The target is thioredoxin from Thioalkalivibrio.

Target sequence: MSQSSSADKPGASGDLPALDAGGFHHRLQEVPGAAVVLFTRRGCSACHAMGDALRRWQVEGDAPALFCVDAEVDTALVREFEVFHLPALFVFVDGEYHGPLQTPPRVPLLRQALQARLRLPPEEAP

Starting binder, an 81-residue minibinder: DELTEEEFEELFEEMFEWLKEHDEDFIYLRRGFLRFMREMNRARSPEELERVFRRYFTGYDPEYENAFLDKYFEIRRRIRR

Backbone model:
Amino acid sequence: MSQSSSADKPGASGDLPALDAGGFHHRLQEVPGAAVVLFTRRGCSACHAMGDALRRWQVEGDAPALFCVDAEVDTALVREFEVFHLPALFVFVDGEYHGPLQTPPRVPLLRQALQARLRLPPEEAP
Amino acid sequence: DELTEEEFEELFEEMFEWLKEHDEDFIYLRRGFLRFMREMNRARSPEELERVFRRYFTGYDPEYENAFLDKYFEIRRRIRR
């Protein structure tokens, strides 16, 4: 089982690559431009709805780099970003924290929300 | 009127326990919830309060937002008596 050394692992949201505390910052530093990270868990229906919307966005071809974090497993990341409610979405630009993303789980609204967030200055990370 | 620190702490604890019982997606992380509740307490208008809520709750359901705000104000009114 040593064949996945260079590929992102599937996450709690299906095909979205998962990040864990050990690789989170390093992996995001490798992404030029915008990345969106979903904090999620199994058994969270709102999380599944958001994950589905993000996967549809990937299919449409203009999504940013998308990742997920399993909030039940990666308690260090949950604490670092002070996540207390799921789902949570965060935007990173060139590997640096940019801010939260608030939107219903629909592709046109996700697209709008990201563009609006990117026009704002970066916020201080939690 | 602004809550005293003791009044705020009571509001925080009651809301924290309420969410533990009523929101299956609530992660019981006190620090994150405290930051959120401090911002809620500082809001000076209904519009500002709505913006704070929505900053922390993505993919929200309007019925959920209303239930949360109703509970928030119910507890706040009781504490101020």

Every structure, contact and ranking described here is computed, by predicting the complex and scoring its interface, and none of it has been measured.

## Round 1: R55→W

The first working design is the starting binder itself. Its R55 sits on helix 3, where it forms a salt bridge with the target's E123, and its backbone hydrogen-bonds to the target's Q102. The mutation puts tryptophan there.

R55→W is predicted to be strongly damaging, and the working design stays as it was. The model finds no placement of the variant that can be trusted, so there are no new contacts to read. A likely factor is charge: tryptophan is large and neutral, and cannot replace arginine's salt bridge with an acidic residue.

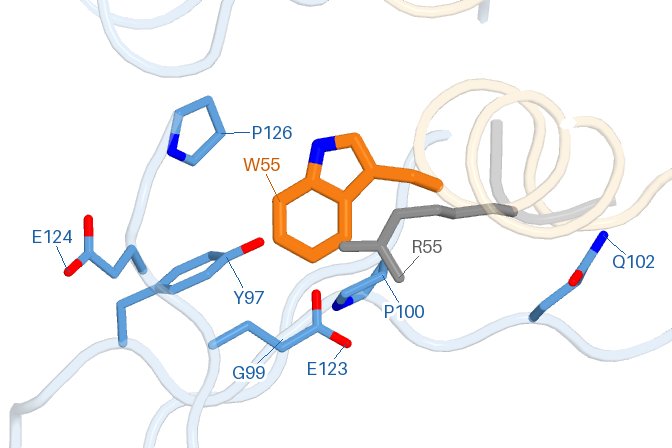
Close-up of R55→W, with the old arginine in gray, the new tryptophan in orange and target residues including P100, Q102 and E123 in blue. Each close-up shows one of several predicted models, with close polar atoms joined by dashes; only those that persist from model to model count as bonds in the text.

## Round 2: F33→W

F33 lies on the binder's helix 2 and rests against F84, a target loop residue. This mutation exchanges one aromatic side chain for a larger one.

The variant ranks far lower than the working design. W33 still touches F84, but the surroundings change: D25 loses its contact and its backbone hydrogen bond with the target's L86, and F26 comes away from F84, while D23 gains contact with H85. Tryptophan's extra bulk probably disturbs the neighboring loop, since aromatic contact at position 33 is itself preserved.

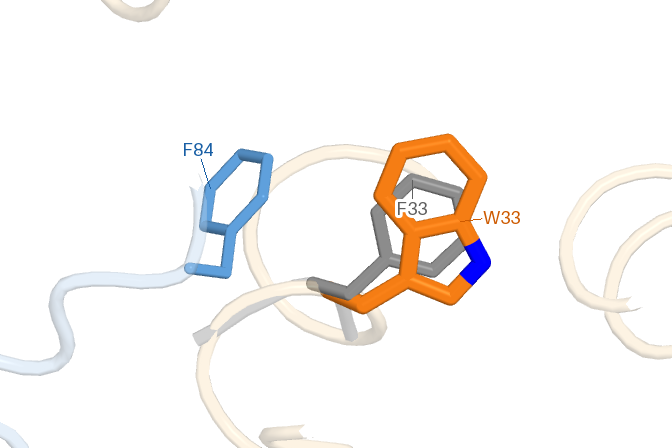
Close-up of F33→W beside the target's F84.

## Round 3: R55→L/Y56→V

Two neighbors on helix 3 change together. R55 has the salt bridge with E123 and the backbone hydrogen bond to Q102, while Y56 packs against F84. Leucine and valine replace them.

The pair is predicted to impair binding severely. Again the model offers no reliable pose, so the fate of each contact is unknown. The pair removes both a positive charge facing E123 and an aromatic ring facing F84, and either loss could plausibly hurt. This round cannot say which matters more.

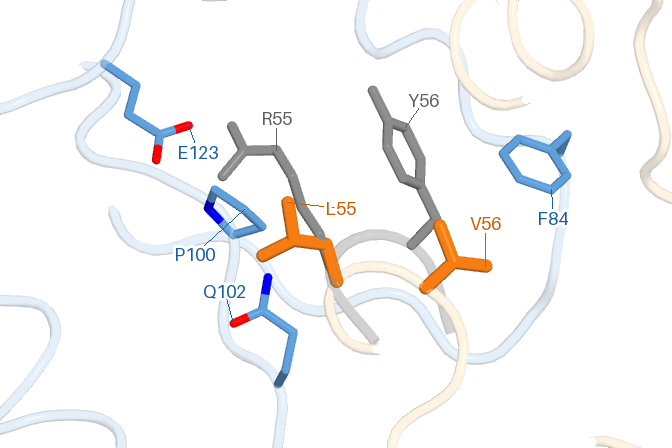
Close-up of R55→L/Y56→V, laid onto the earlier design's pose, near the target's F84, P100, Q102 and E123.

## Round 4: T58→S/D61→P

T58 is in the loop after helix 3. It packs on the target's P87, and its side chain hydrogen-bonds to the backbone of L101 and T103. D61, a little further along the loop, has no steady contact with the target. The mutations are to serine and proline.

Together they rank lower than the working design. S58 makes only faint contact with M50, P87, Q102 and T103, and P61 touches nothing steadily. Serine keeps threonine's hydroxyl but lacks its methyl group, which may weaken the packing. The proline could also contribute by stiffening the loop, so the cause remains open.

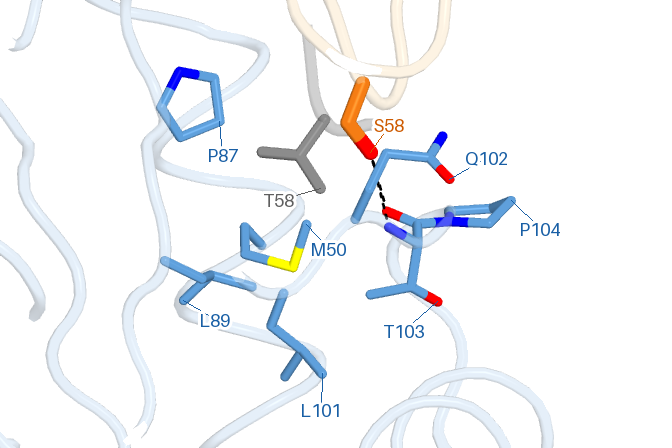
Close-up of T58→S near target residues including P87, L101 and T103.

## Round 5: F26→A/I27→Q

These mutations fall in the loop before helix 2. F26 packs on F84. I27 nestles among V78, F84 and L86 of the target, and also shares a backbone-to-backbone hydrogen bond with F84. Alanine and glutamine take their places.

The outcome is a large predicted loss, with no dependable pose for the variant. The swap trades a big aromatic ring for a methyl group and a greasy side chain for a polar one, so the likely problem is lost nonpolar contact. How much each mutation contributes is not resolved.

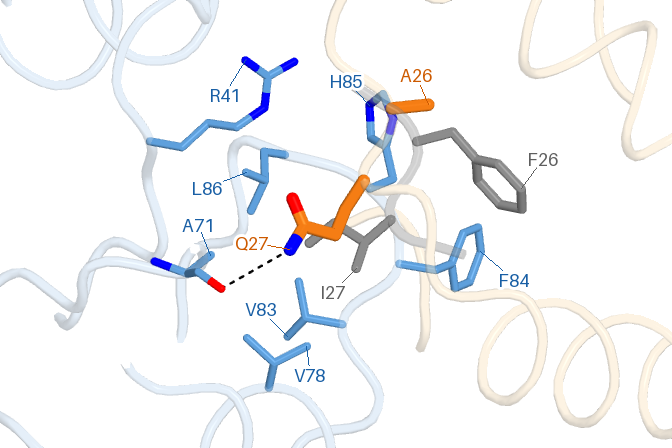
Close-up of F26→A/I27→Q among target residues including V78, F84 and L86.

## Round 6: G32→E/R35→N

Both positions are on helix 2. G32 only grazes the target's E82 and F84, whereas R35 forms a salt bridge with E82. The mutations introduce glutamate at 32 and asparagine at 35.

This double mutant is predicted to be highly damaging, and the working design is still the starting binder. The variant's pose is too uncertain to interpret. One plausible reason is space: glycine has no side chain, and any larger residue at 32 must find room close to the target. The change at 35 is tested at the same time, so its share is unclear.

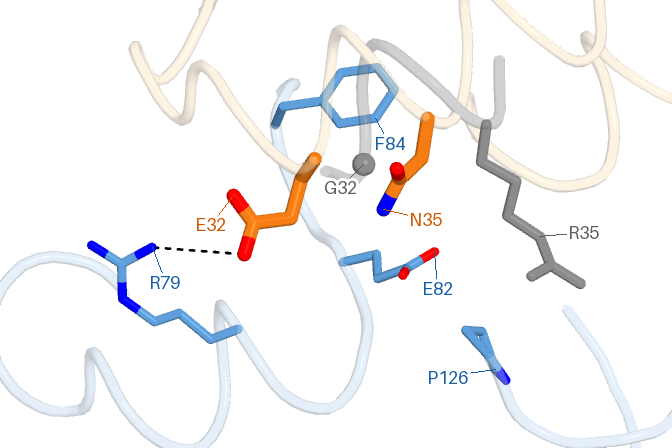
Close-up of G32→E/R35→N near the target's R79, E82 and F84.

## Round 7: L29→F/R55→F

L29, in the loop leading to helix 2, packs on the target's V78, R79 and E82. R55 holds its salt bridge with E123 and its backbone hydrogen bond to Q102. Phenylalanine goes in at both sites.

The variant ranks lower. F29 keeps R79 and E82 but loses V78, and F55 now packs on P100 and E123. Elsewhere, T58 gives up its packing on P87 and its hydrogen bond to the backbone of T103. Losing the positive charge opposite E123 is a reasonable suspect, although the change at 29 is not separated from it.

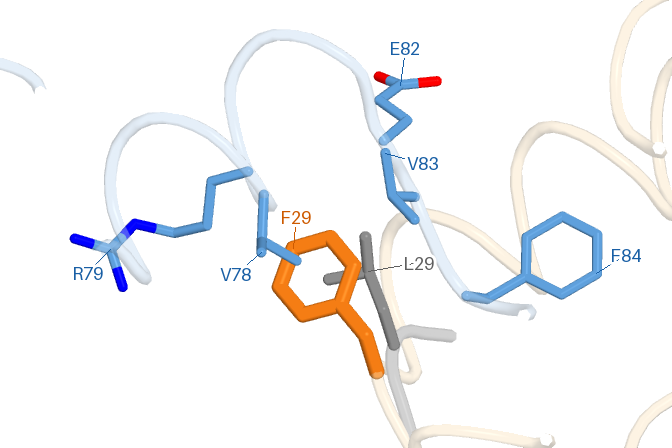
Close-up of L29→F near the target's V78, R79, E82, V83 and F84.

## Round 8: L29→N/Y60→V

Position 29 changes again, this time to asparagine. The leucine there packs on V78, R79 and E82. Y60, in the loop after helix 3, makes no steady contact with the target and becomes valine.

This pair is predicted to be advantageous, and both mutations are carried into the working design. N29's side chain hydrogen-bonds to the backbone of V78 and V83 and packs on V83 and F84, while V60 lightly touches H85. T58 loses the same two contacts as in the previous round, so that loss alone does not decide a ranking. Asparagine's polar side chain can satisfy exposed backbone groups in a way leucine's cannot, which may explain the gain, though V60 could share in it.

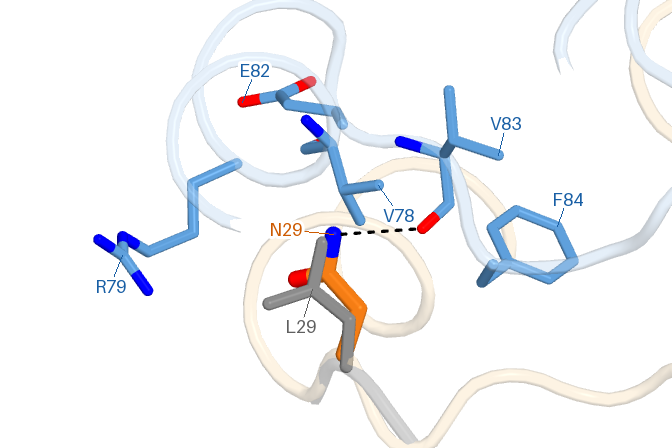
Close-up of L29→N near the target's V78, R79, E82, V83 and F84.

## Round 9: R31→E/F57→Y

In the new working design, R31 on helix 2 forms a salt bridge with E82, and F57 in the loop after helix 3 packs on F84 and H85. The mutations reverse the charge at 31 and add a hydroxyl at 57.

The combination is predicted to impair binding. Y57 keeps both of its neighbors, but E31 just brushes R79. D25 also loses contact with L86, and R55 with P100. The likelier culprit is the charge reversal, which places glutamate near the target's own acidic E82, but the tyrosine is not cleared.

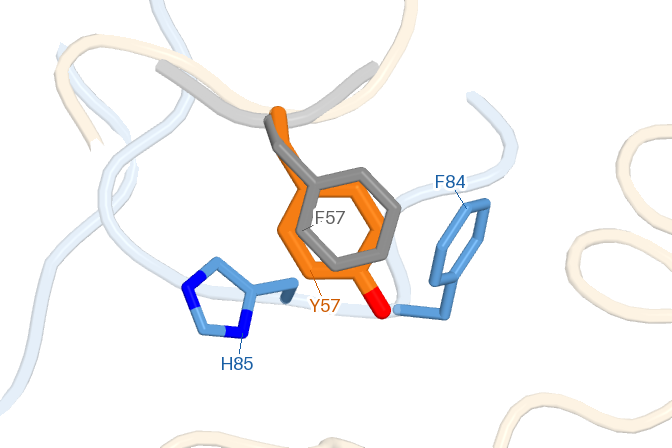
Close-up of F57→Y beside the target's F84 and H85.

## Round 10: D23→Q/F36→I

D23, in the loop before helix 2, hydrogen-bonds to the target's H85. F36, on helix 2, packs on F84. Glutamine and isoleucine replace them.

The variant ranks far below the working design, and its predicted pose is not firm enough to show where the new side chains go. Glutamine stays polar but loses aspartate's negative charge, while isoleucine loses the aromatic ring facing F84. Either change could account for the drop.

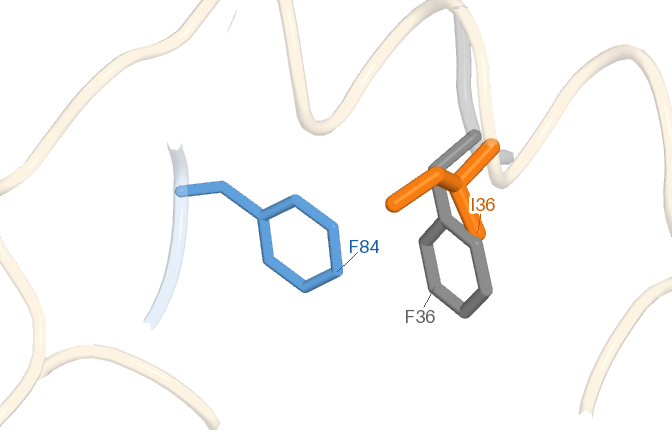
Close-up of F36→I beside the target's F84.

## Round 11: D23→Y/I27→V

Here D23, the hydrogen-bonding partner of H85, becomes tyrosine. I27, which packs on V78, F84 and L86 and pairs with F84 through the backbone, becomes valine, a slightly smaller nonpolar residue.

The pair is predicted to be severely damaging. With no convincing pose, the contacts cannot show which mutation is responsible. Tyrosine brings bulk and removes a negative charge, a larger chemical change than isoleucine to valine, so it is the more natural suspect.

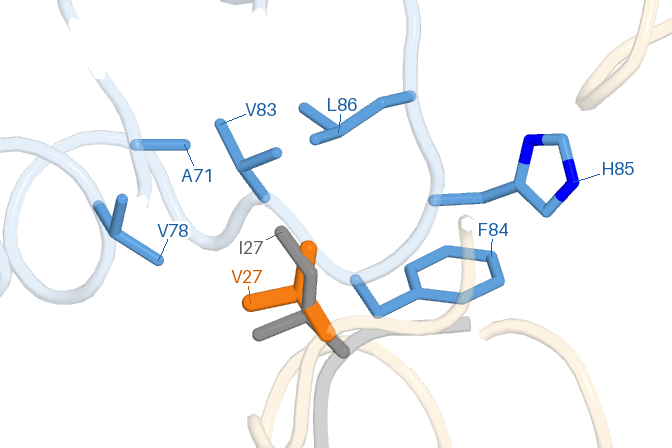
Close-up of I27→V among target residues including V78, F84 and L86.

## Round 12: D23→T/G32→K

D23 and its hydrogen bond to H85 are tested with threonine, while G32, which lightly touches E82 and F84, becomes lysine.

Predicted binding is again much poorer, and the working design does not change. The model cannot place this variant with confidence. Lysine's positive charge might be expected to suit nearby E82, yet the pair fails in the computation. That fits the idea that position 32 has little room for a side chain, although the loss of charge at 23 may be just as important.

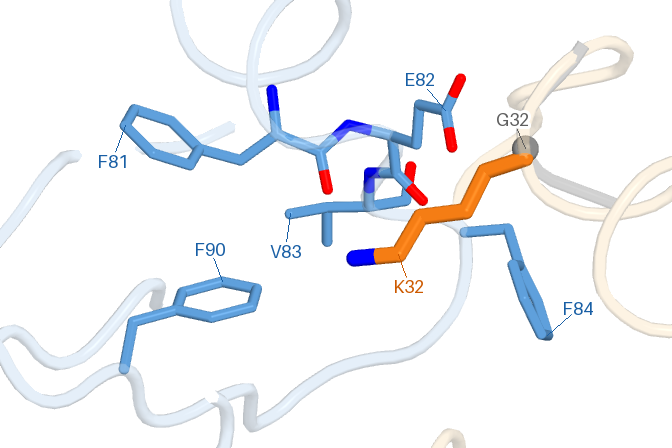
Close-up of G32→K, laid onto the earlier design's pose, near target residues including E82 and F84.

## Round 13: G59→F

G59 sits in the loop after helix 3 and barely reaches the target's T103 and P104. The single mutation gives this position a large aromatic side chain.

G59→F ranks higher and joins the working design. F59 packs on T103, P104 and P105. Other contacts shift as well: I27 reaches A71, N29 regains V78, and the backbone of F26 hydrogen-bonds to R41. In exchange, D25 loses its salt bridge with R41, F26 leaves F84, and R55 loses its backbone hydrogen bond to Q102. The probable benefit is new nonpolar surface against the prolines, where glycine offers almost none.

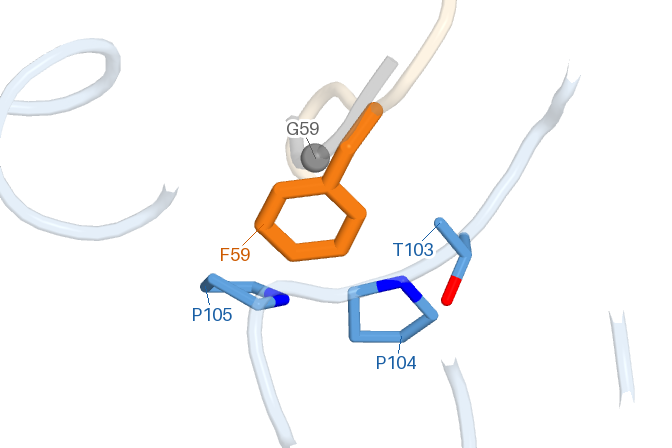
Close-up of G59→F against the target's T103, P104 and P105.

## Round 14: E24→R/D25→V

These neighbors lie in the loop before helix 2. The backbone of E24 hydrogen-bonds to the target's R41. D25 packs on C44 and shares a backbone-to-backbone hydrogen bond with L86. Arginine and valine are introduced.

The double mutant is predicted to be very damaging. R24 keeps the backbone hydrogen bond to R41 and V25 still packs on C44, but the backbone bond with L86 disappears. F26 also loses its hydrogen bond to R41, and N29 its contact with V78. The swap makes this stretch more positive close to R41, so charge repulsion is a plausible cause.

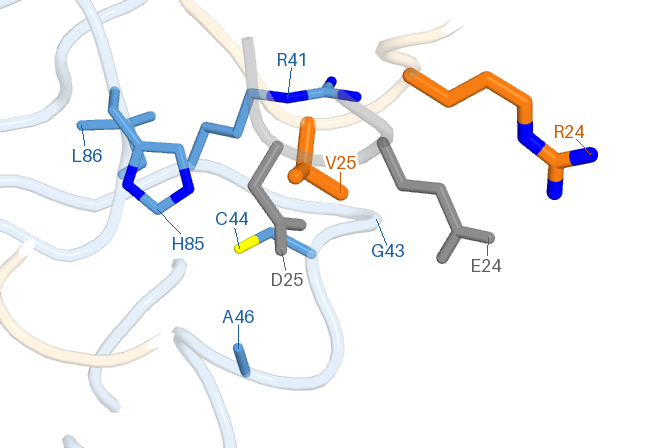
Close-up of E24→R/D25→V near target residues including R41, C44 and L86.

## Round 15: R35→I/I79→V

R35, on helix 2, packs on E82 and forms a salt bridge with it. I79, on helix 4, has no steady target contact. The mutations are to isoleucine and valine.

The pair is predicted to improve binding, so both enter the working design. I35 still packs on E82, without the salt bridge, and V79 remains away from the target. The backbone hydrogen bond from F26 to R41 is lost. These contacts do not explain the gain, and the round does not reveal which mutation provides it.

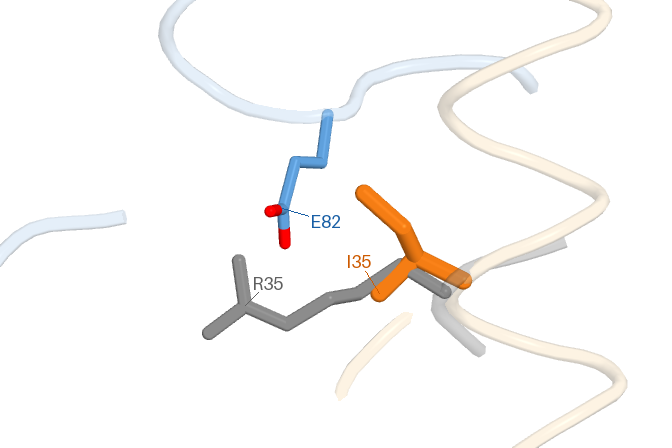
Close-up of R35→I beside the target's E82.

## Round 16: D23→S

D23 now changes alone, to serine. In the working design it hydrogen-bonds to H85.

The variant ranks lower, even though S23 keeps a hydrogen bond to H85. L19 gains contact with F84, and D25 with L86, but I27 loses V83, N29 loses V78 and V60 loses H85. Since the hydrogen bond survives, aspartate's negative charge may be what is missed; every replacement tried at 23 lacks it.

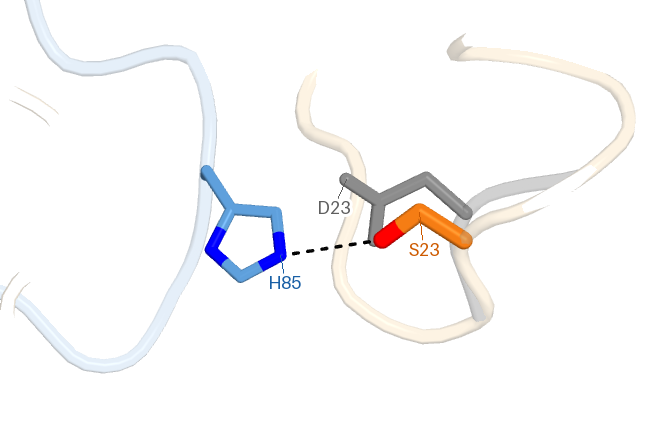
Close-up of D23→S beside the target's H85.

## Round 17: F12→V

F12 is on helix 1 and has no steady contact with the target. The mutation replaces its ring with a much smaller side chain.

F12→V is predicted to be damaging. V12 does not touch the target either, yet I27 loses A71 and V83, and N29 loses V83. The effect must therefore be indirect. Perhaps the smaller residue supports the binder's own structure less well, but the contacts do not prove it.

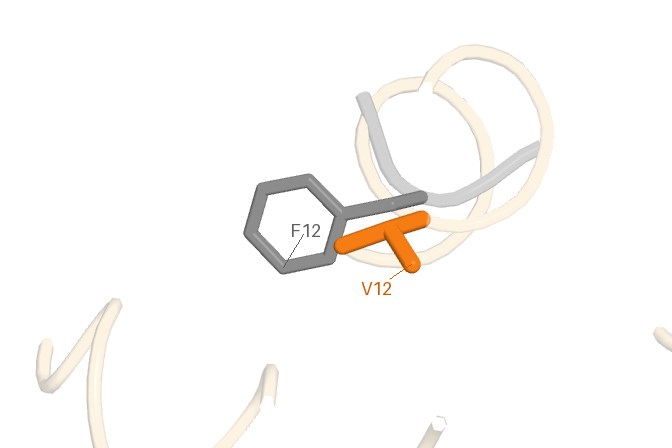
Close-up of F12→V, where no target residue is close enough to be drawn.

## Round 18: F57→E/T58→I

F57 packs on F84 and H85. Next to it, T58 packs on L89, its side chain hydrogen-bonds to the backbone of P87, L89 and L101, and its own backbone pairs with that of T103. The mutations are to glutamate and isoleucine.

Predicted binding falls sharply, and no trustworthy pose emerges. Glutamate swaps an aromatic ring for a charge, and isoleucine lacks the hydroxyl that threonine uses for hydrogen bonding. Both are likely liabilities, but they are not tested apart.

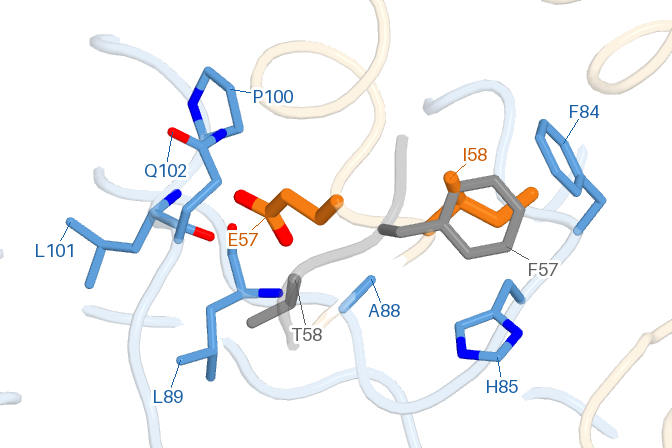
Close-up of F57→E/T58→I, laid onto the earlier design's pose, near target residues including F84, H85, L89 and L101.

## The final design

The best design overall is the one set in round 15. It carries L29→N, Y60→V, G59→F, R35→I and I79→V, and is predicted to be far better than the starting binder.

Final binder: DELTEEEFEELFEEMFEWLKEHDEDFIYNRRGFLIFMREMNRARSPEELERVFRRYFTFVDPEYENAFLDKYFEIRRRVRR

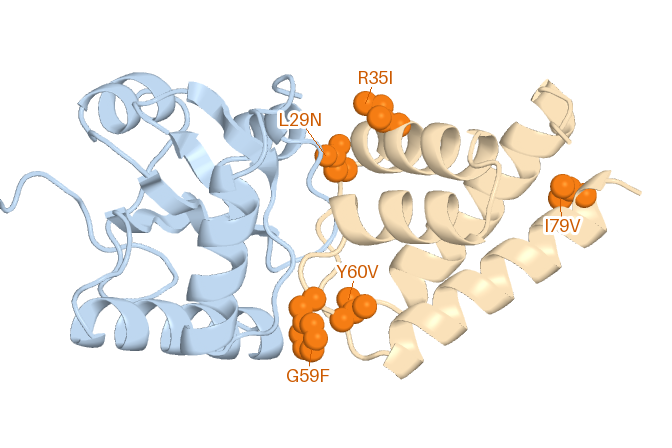
The whole final complex, with the target in pale blue, the binder in pale orange and the side chains that differ from the start as orange spheres.

## What this target wants from a binder

The predictions favor a nonpolar, largely aromatic surface around the target's F84. F33, F36, Y56 and F57 all pack there, and I27 fills the space between F84 and its neighbors. Tryptophan at 33 is clearly disfavored. Losing the ring at 36 or 56, or placing a charge at 57, appears only in failing pairs, so those warnings are less certain. Position 27 seems to need a nonpolar side chain, also on paired evidence.

Around this patch, polar groups need to be precise. Aspartate is favored at 23, beside H85; serine alone does worse, and glutamine, tyrosine and threonine all fail in pairs. Arginine is favored at 55, facing E123, where every neutral replacement ranks lower. Threonine suits 58, which offers both a methyl and a hydroxyl. Asparagine at 29 can reach the backbone of V78 and V83, while phenylalanine there is part of a poorer pair.

At 59, a large aromatic residue against T103, P104 and P105 has the clearest support, because it was tested alone. Isoleucine at 35 is acceptable in the best design, but its own benefit is unproven.

The predictions advise against side chains at 32, negative charge at 31 near E82, and added positive charge at 24 near R41, though each was tested only alongside another mutation. They also favor keeping F12, a reminder that a residue far from the target can still affect the interface.